# A helical minibinder for a cyclic nucleotide-binding domain

The target is a cyclic nucleotide-binding domain-containing protein from Alphaproteobacteria, and the sequence shown may be only one domain of it.

Target sequence: MKLPLPVDQFIRHQPRLVISQGLPVISAGIATDQAYYLMSGKAKDISASRVKKAFDAGDMISFVAFLALDSYATDVIAKTRCEVLAIPRHVIEDQWGSEDIASWVFACSMASDVVKKQNPTMVDYVK

The binder has 82 residues and meets the target through three helices.

Starting binder: DEEEEEALEEALRKIEKKLDKLEKKPDKGDDPDDFFDFIEEATDILELLFALLFAAAGNPEFYKEFRRLMKRFYKIWSRYRR

Here is the predicted structure of the unmutated complex.
Amino acid sequence: MKLPLPVDQFIRHQPRLVISQGLPVISAGIATDQAYYLMSGKAKDISASRVKKAFDAGDMISFVAFLALDSYATDVIAKTRCEVLAIPRHVIEDQWGSEDIASWVFACSMASDVVKKQNPTMVDYVK
Amino acid sequence: DEEEEEALEEALRKIEKKLDKLEKKPDKGDDPDDFFDFIEEATDILELLFALLFAAAGNPEFYKEFRRLMKRFYKIWSRYRR
Repeated sequence: MKLPLPVDQFIRHQPRLVISQGLPVISAGIATDQAYYLMSGKAKDISASRVKKAFDAGDMISFVAFLALDSYATDVIAKTRCEVLAIPRHVIEDQWGSEDIASWVFACSMASDVVKKQNPTMVDYVK
Repeated sequence: DEEEEEALEEALRKIEKKLDKLEKKPDKGDDPDDFFDFIEEATDILELLFALLFAAAGNPEFYKEFRRLMKRFYKIWSRYRR
């Protein structure tokens, strides 16, 4: 279930993208310089090894990859027309790290463990 | 405001329910399906906690709850990982 989050305070300062049905929200190989929040629509991860395959409004798209990897490992395709918030990495790190650096370090470590356990061949790409 | 707080409270309850589910998994078995089920749920929890953190920015009470849930999640994850 998606959170009905009060993201208004945060969203006003971040770029919004409109992605047509069938087009990529994330392409494999793109740097994890931005996290993607699905504002509306539905998206799916169409590649083999992933932790979560489908995304609905309110989801962070491929957030484990954002935390664990230098580049996104899979393609995520818009199943419907999507509106997506692109959040720069430094914005996320400043918000989380300035409030609780220990939780940030833990989250990154957990995401790395998840990726390694799901895809042993990805170990060289884990931060 | 009240609608935002109600949504955040519901999010906290959902995360705690998911943590309860993870904690009740009996042990780290050899069944690959059990591993993927655990990882999928753990990923959902992590994503919800992250969304909660952004939504609750500047609110000490929600931040306190976020830290409590992260600590609990860490304990469950560490036990399962062993």

The site is largely hydrophobic. Binder helix 2 lies across target M60, F63, L67, I92 and W96, while helix 3 follows the target helix bearing S103, F106 and M110. Binder helix 1 meets the target's N-terminal loop, and charged target residues such as K52, E99, D100 and D113 line the edges.

The structures here are computed, so every effect on binding is a prediction and none is a measurement.

## F35->L

When F35->L is introduced into the starting design, predicted binding holds steady. On binder helix 2, the phenylalanine rests against target K117, whereas the shorter leucine finds no lasting partner. That contact appears dispensable, but there is no gain to keep.

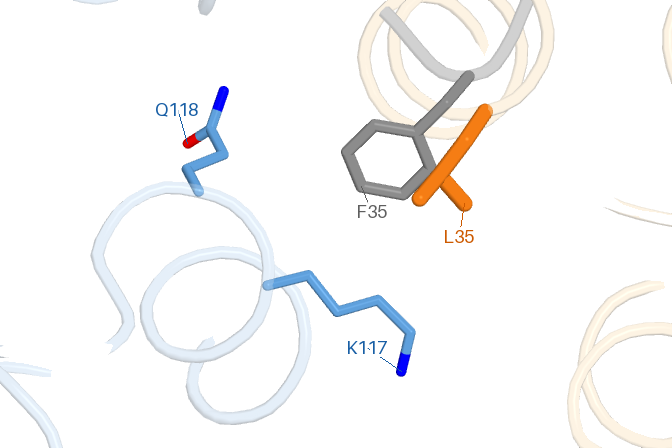
F35->L beside target K117 and Q118, with the old side chain gray, the new one orange and target residues blue. Each close-up shows one of several predicted models, with close polar atoms joined by dashes; a bond that most other predictions lack is treated as absent in the text.

## L46->Y/F50->M

The bottom line on L46->Y/F50->M is poorer predicted binding. Both sit mid-helix 2, where L46 meets target L67 and A107, and F50 meets M60, F63, I92 and W96. The mutant cannot be placed reliably, so its contacts are unknown. A bulky tyrosine may crowd the site, or methionine may fill it less well than a ring. The pair is dropped.

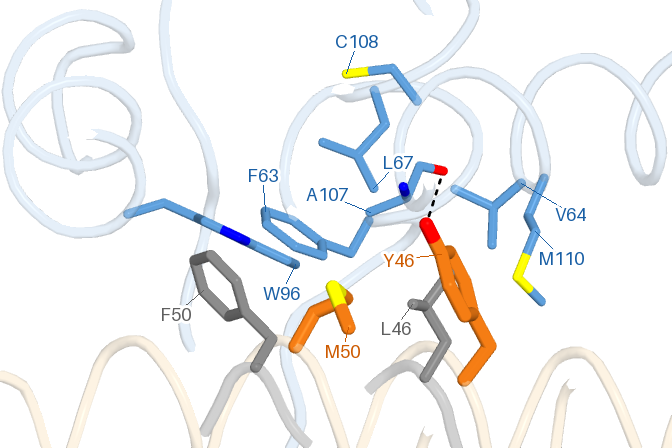
L46->Y/F50->M with target F63, L67, W96 and A107.

## E40->V/Y63->H

The E40->V/Y63->H mutant should bind about as well as the starting design. On helix 2, E40 has no steady partner, and valine only grazes target R50 and V51. On helix 3, histidine keeps a hydrogen bond to target E99 but gives up the tyrosine's contact with D100. These small exchanges at the edge are not retained.

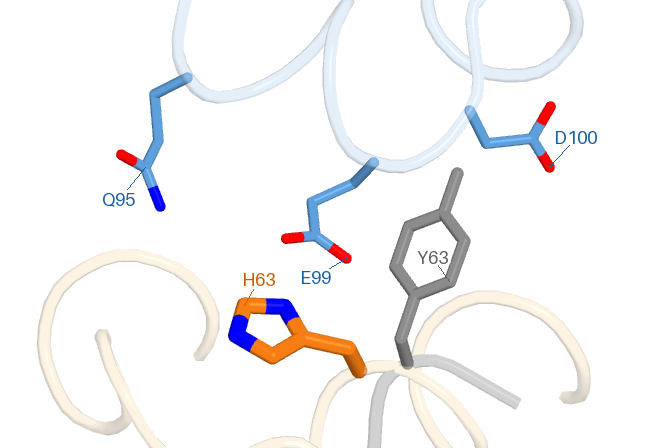
Y63->H near target Q95, E99 and D100.

## F50->Y/A51->L

Comparing F50->Y/A51->L with the starting design, the predicted advantage goes to the mutant. Tyrosine preserves the ring's contacts with target M60, F63, I92 and W96. Next door, leucine trades the alanine's contact with target L5 for Y37 and M60, plausibly burying more hydrophobic surface. Neither swap is tested alone, and both carry forward in the new best design so far.

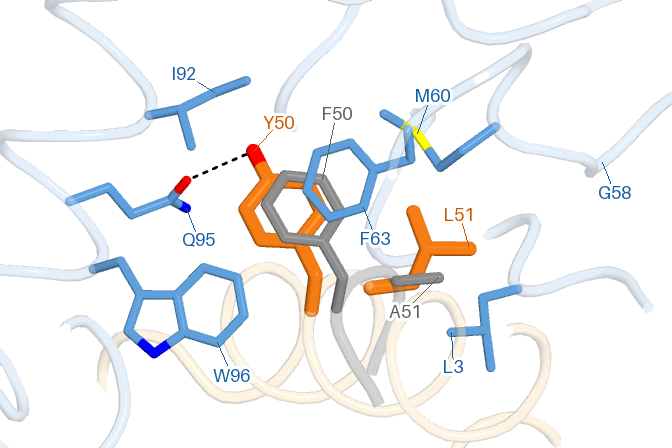
F50->Y/A51->L among target M60, F63, I92 and W96.

## Y74->M

Carrying Y74->M, the binder is predicted to be stronger than the best design so far. The tyrosine on helix 3 touches target F106, while methionine reaches both F106 and S103. A flexible chain may settle against this helix more easily than a rigid ring. M74 stays, although binder K14 and L46 lose their respective contacts with target M1 and L67.

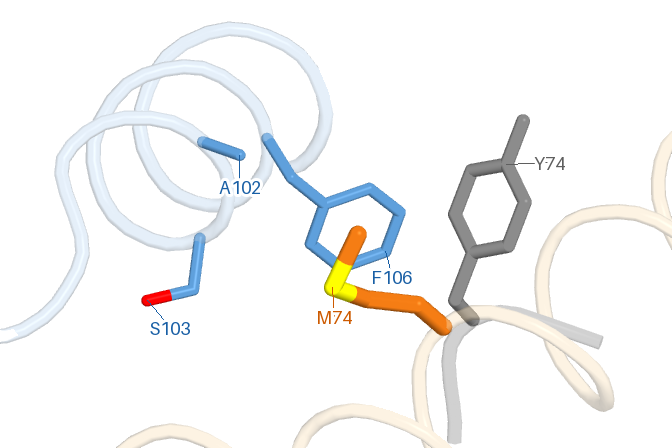
Y74->M against target A102, S103 and F106.

## Y63->L

With Y63->L added to the best design so far, modeled binding improves. Both side chains lie against target E99, so the contacts do not explain the gain. Leucine favors helices and may steady binder helix 3, but that is conjecture. L63 is kept.

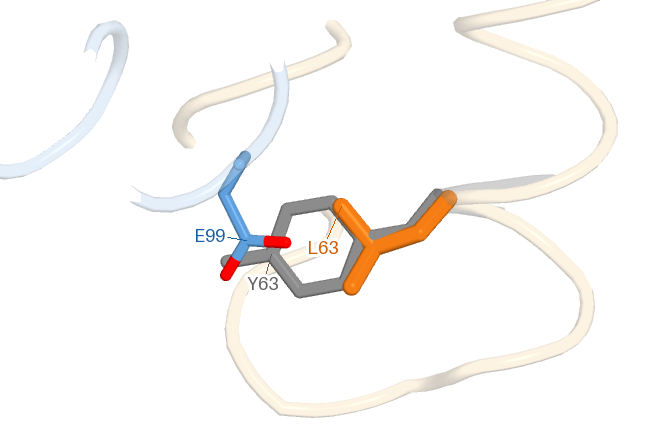
Y63->L next to target E99.

## I39->L/F54->V/F66->W

The verdict on I39->L/F54->V/F66->W is improved predicted binding. On helix 2, position 39 moves from target V114 to Q118, and V54 keeps V7 and F10 while letting go of Q95. On helix 3, F66 only skims the target, but the larger tryptophan lies firmly against W96, E99 and D100. Binder L46 also gains target W96, and helix 1 gains L3 and L5.

Closer packing around target W96 is a plausible cause, though no single swap can be credited. All three carry forward.

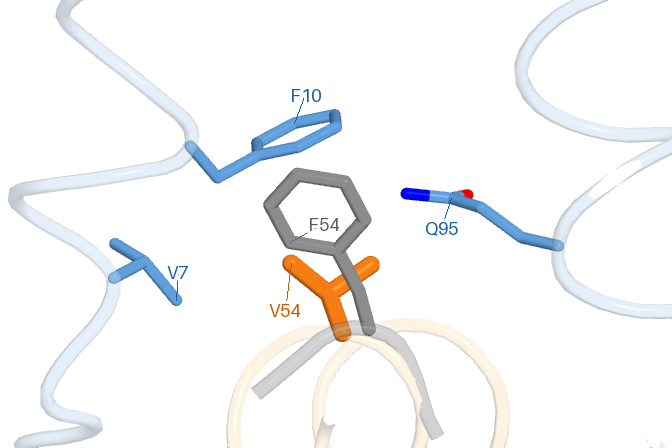
F54->V near target V7, F10 and Q95.

## D31->S/D44->E/R81->K

The D31->S/D44->E/R81->K mutant is expected to bind much like the best design so far. Loop position 31 has no steady target contact either way. On helix 2, the longer E44 hydrogen-bonds to the backbone of target M1, which aspartate only brushes. Near the end of helix 3, lysine preserves the arginine's salt bridge to target D113. The extra hydrogen bond brings no evident net benefit, perhaps because water competes for it, and the swaps are set aside.

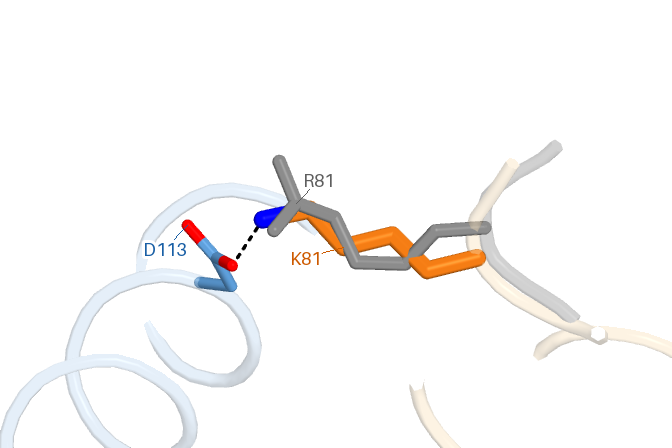
R81->K facing target D113.

## E4->Q/F36->Q/F73->L

Between E4->Q/F36->Q/F73->L and the best design so far, predicted binding is a tie. On helix 1, Q4 loosens its hold on target P6. On helix 2, Q36 keeps target Q118 but loses R50, and on helix 3, L73 keeps F106 but loses M110. Binder T43 picks up target V114, while R81 loses its salt bridge. The lost contacts seem either minor or offset, and nothing is adopted.

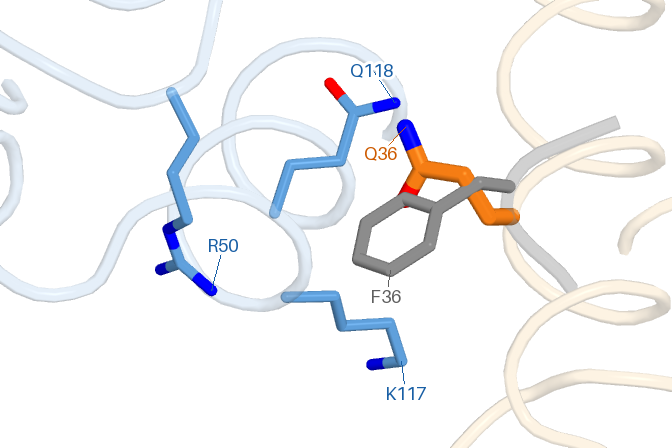
F36->Q near target R50, K117 and Q118.

## Y50->D/R81->K

Carrying Y50->D/R81->K, the binder is predicted to be far weaker than the best design so far. In that design, Y50 sits among target M60, F63, I92 and W96 and hydrogen-bonds to Q95. Aspartate holds none of these, K81 loses target D113, and the binder shifts, with helix 1 slipping off L5 and P6.

Since R81->K was tolerated in an earlier combination, suspicion falls on D50: a short, charged side chain cannot fill a hydrophobic pocket and is costly to bury. Both are discarded.

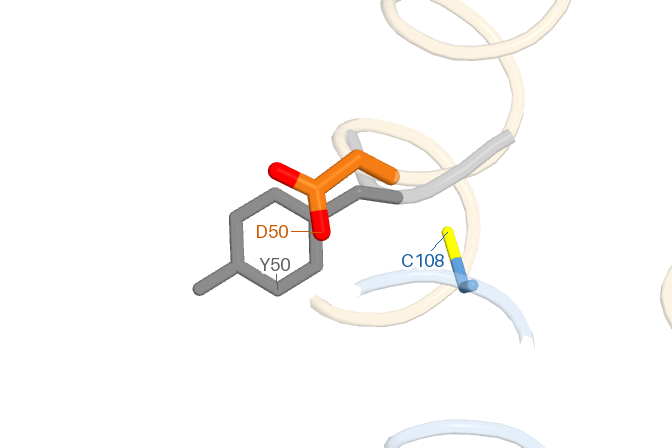
Y50->D near target C108, with the old binder laid onto the new pose.

## F36->Q/F73->L

When F36->Q/F73->L enters the best design so far, predicted binding stays level. The two positions again give up target R50 and M110, respectively. Binder T43 gains target V114, and binder E47 hydrogen-bonds to the M60 backbone while nearing the like-charged D59. Neither ring appears essential, but the pair offers no reason to switch.

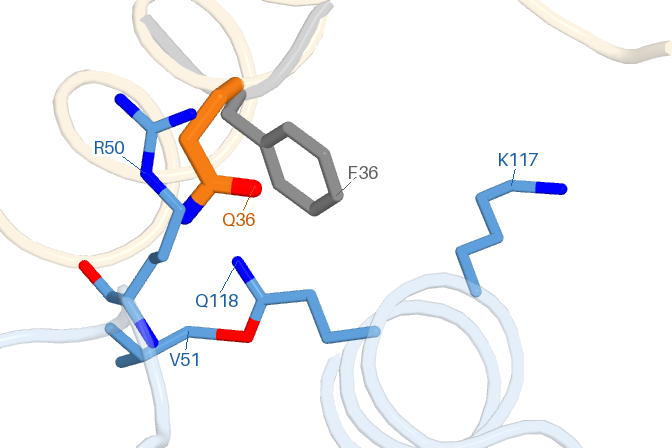
F36->Q with target R50, V51, K117 and Q118.

## L46->F/A55->I/F73->L

For L46->F/A55->I/F73->L, the result is much poorer predicted binding. F46 touches the same target residues as leucine: L67, W96, A107 and M110. Further along helix 2, the bulkier I55 trades target L5 and P6 for L3, P4 and V7, and helix 1 loses several contacts with that loop. L73 again loses target M110, which was tolerated before. Crowding at position 46 or 55 is therefore the likelier cause, and the set is rejected.

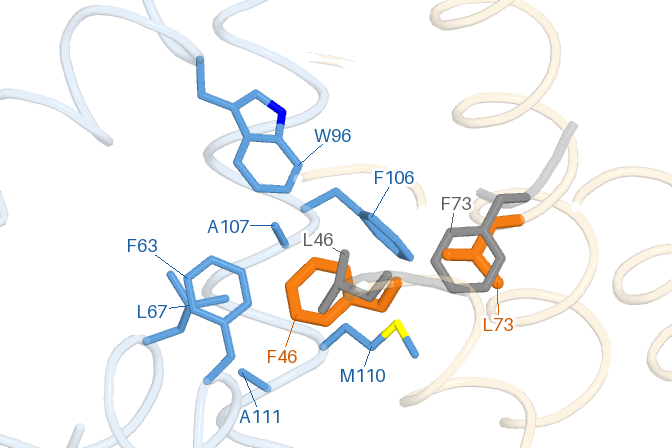
L46->F/F73->L among target L67, W96, F106, A107 and M110.

## T43->S

The T43->S mutant should match the best design so far in binding. Threonine on helix 2 sits against target V64, whereas serine, a methyl group smaller, only brushes V64, M110 and V114. That methyl apparently contributes little, and T43 remains.

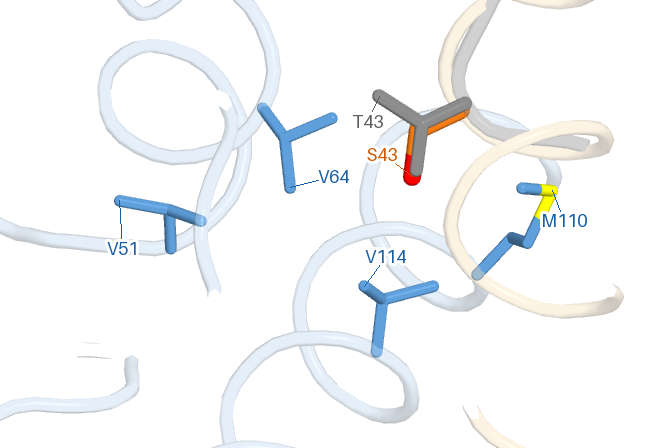
T43->S near target V51, V64, M110 and V114.

## L46->F

Set against L46->F, the best design so far has a large predicted advantage. The ring keeps all of the leucine's partners and adds target F63, while neighboring binder E47 loses M60. This swap alone is thus enough for a large decline. The extra contact may reflect crowding in a space suited to leucine, which would also fit the earlier result with tyrosine. L46 stays.

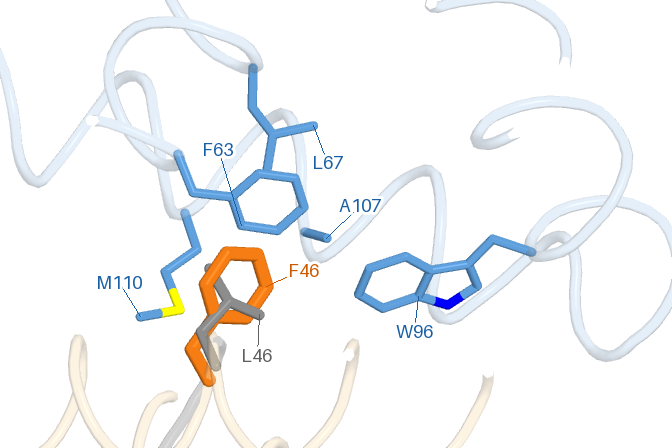
L46->F surrounded by target F63, L67, W96, A107 and M110.

## F36->Q

With F36->Q alone, the binder probably binds no differently from the best design so far. Glutamine only grazes target R50 and Q118, where phenylalanine makes firm contact, and helix 1 rearranges its contacts with the N-terminal loop. This polar edge seems not to need a ring. The swap is not kept.

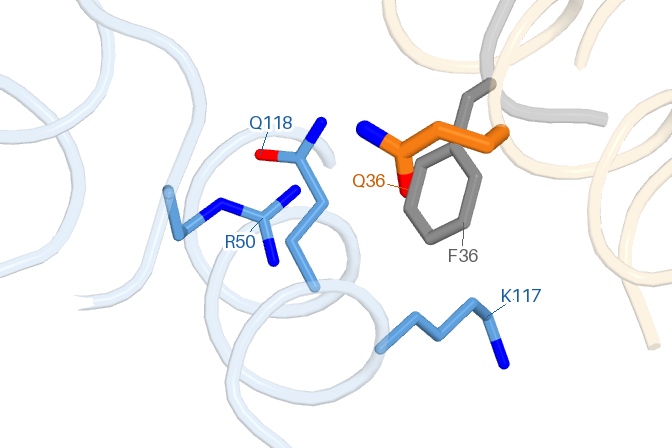
F36->Q alongside target R50, K117 and Q118.

## R81->K

Introducing R81->K by itself leaves modeled binding essentially unchanged. Arginine forms a salt bridge with target D113 but also lies near the like-charged K117, and lysine here makes no steady contact. The attraction and repulsion may roughly cancel, and R81 remains. This result also points to D50 as the cause of the decline with Y50->D/R81->K.

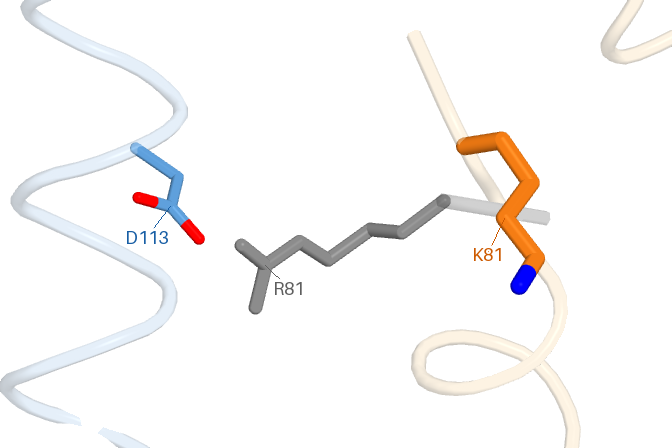
R81->K opposite target D113.

## The resulting design

The overall best design carries I39->L/F50->Y/A51->L/F54->V/Y63->L/F66->W/Y74->M. It is predicted to bind far better than the start, with a confidently modeled interface.

Final binder: DEEEEEALEEALRKIEKKLDKLEKKPDKGDDPDDFFDFLEEATDILELLYLLLVAAAGNPEFLKEWRRLMKRFMKIWSRYRR

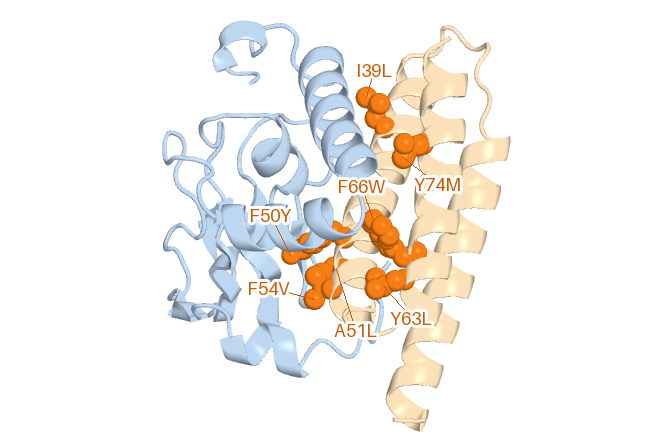
The final complex, with the target pale blue, the binder pale orange and side chains that differ from the start as orange spheres.

## What this target wants

The predictions favor a well-fitted hydrophobic center around target W96, carried mainly by binder positions 46 and 50. Position 46 prefers leucine against target L67, W96, A107 and M110. Position 50 suits an aromatic ring among target M60, F63, I92 and W96, where tyrosine can also hydrogen-bond to Q95.

Around that center, M74 and L63 on binder helix 3 each improve predicted binding over tyrosine. Binder L51 is favored together with Y50, and L39, V54 and W66 as a group, so their separate contributions remain unknown.

The edges are more forgiving: the swaps tried at binder positions 35, 36, 43 and 81 change little, and new hydrogen bonds at the rim bring no clear gain. The predictions argue most strongly against an aromatic ring at position 46 and a small acidic residue at position 50.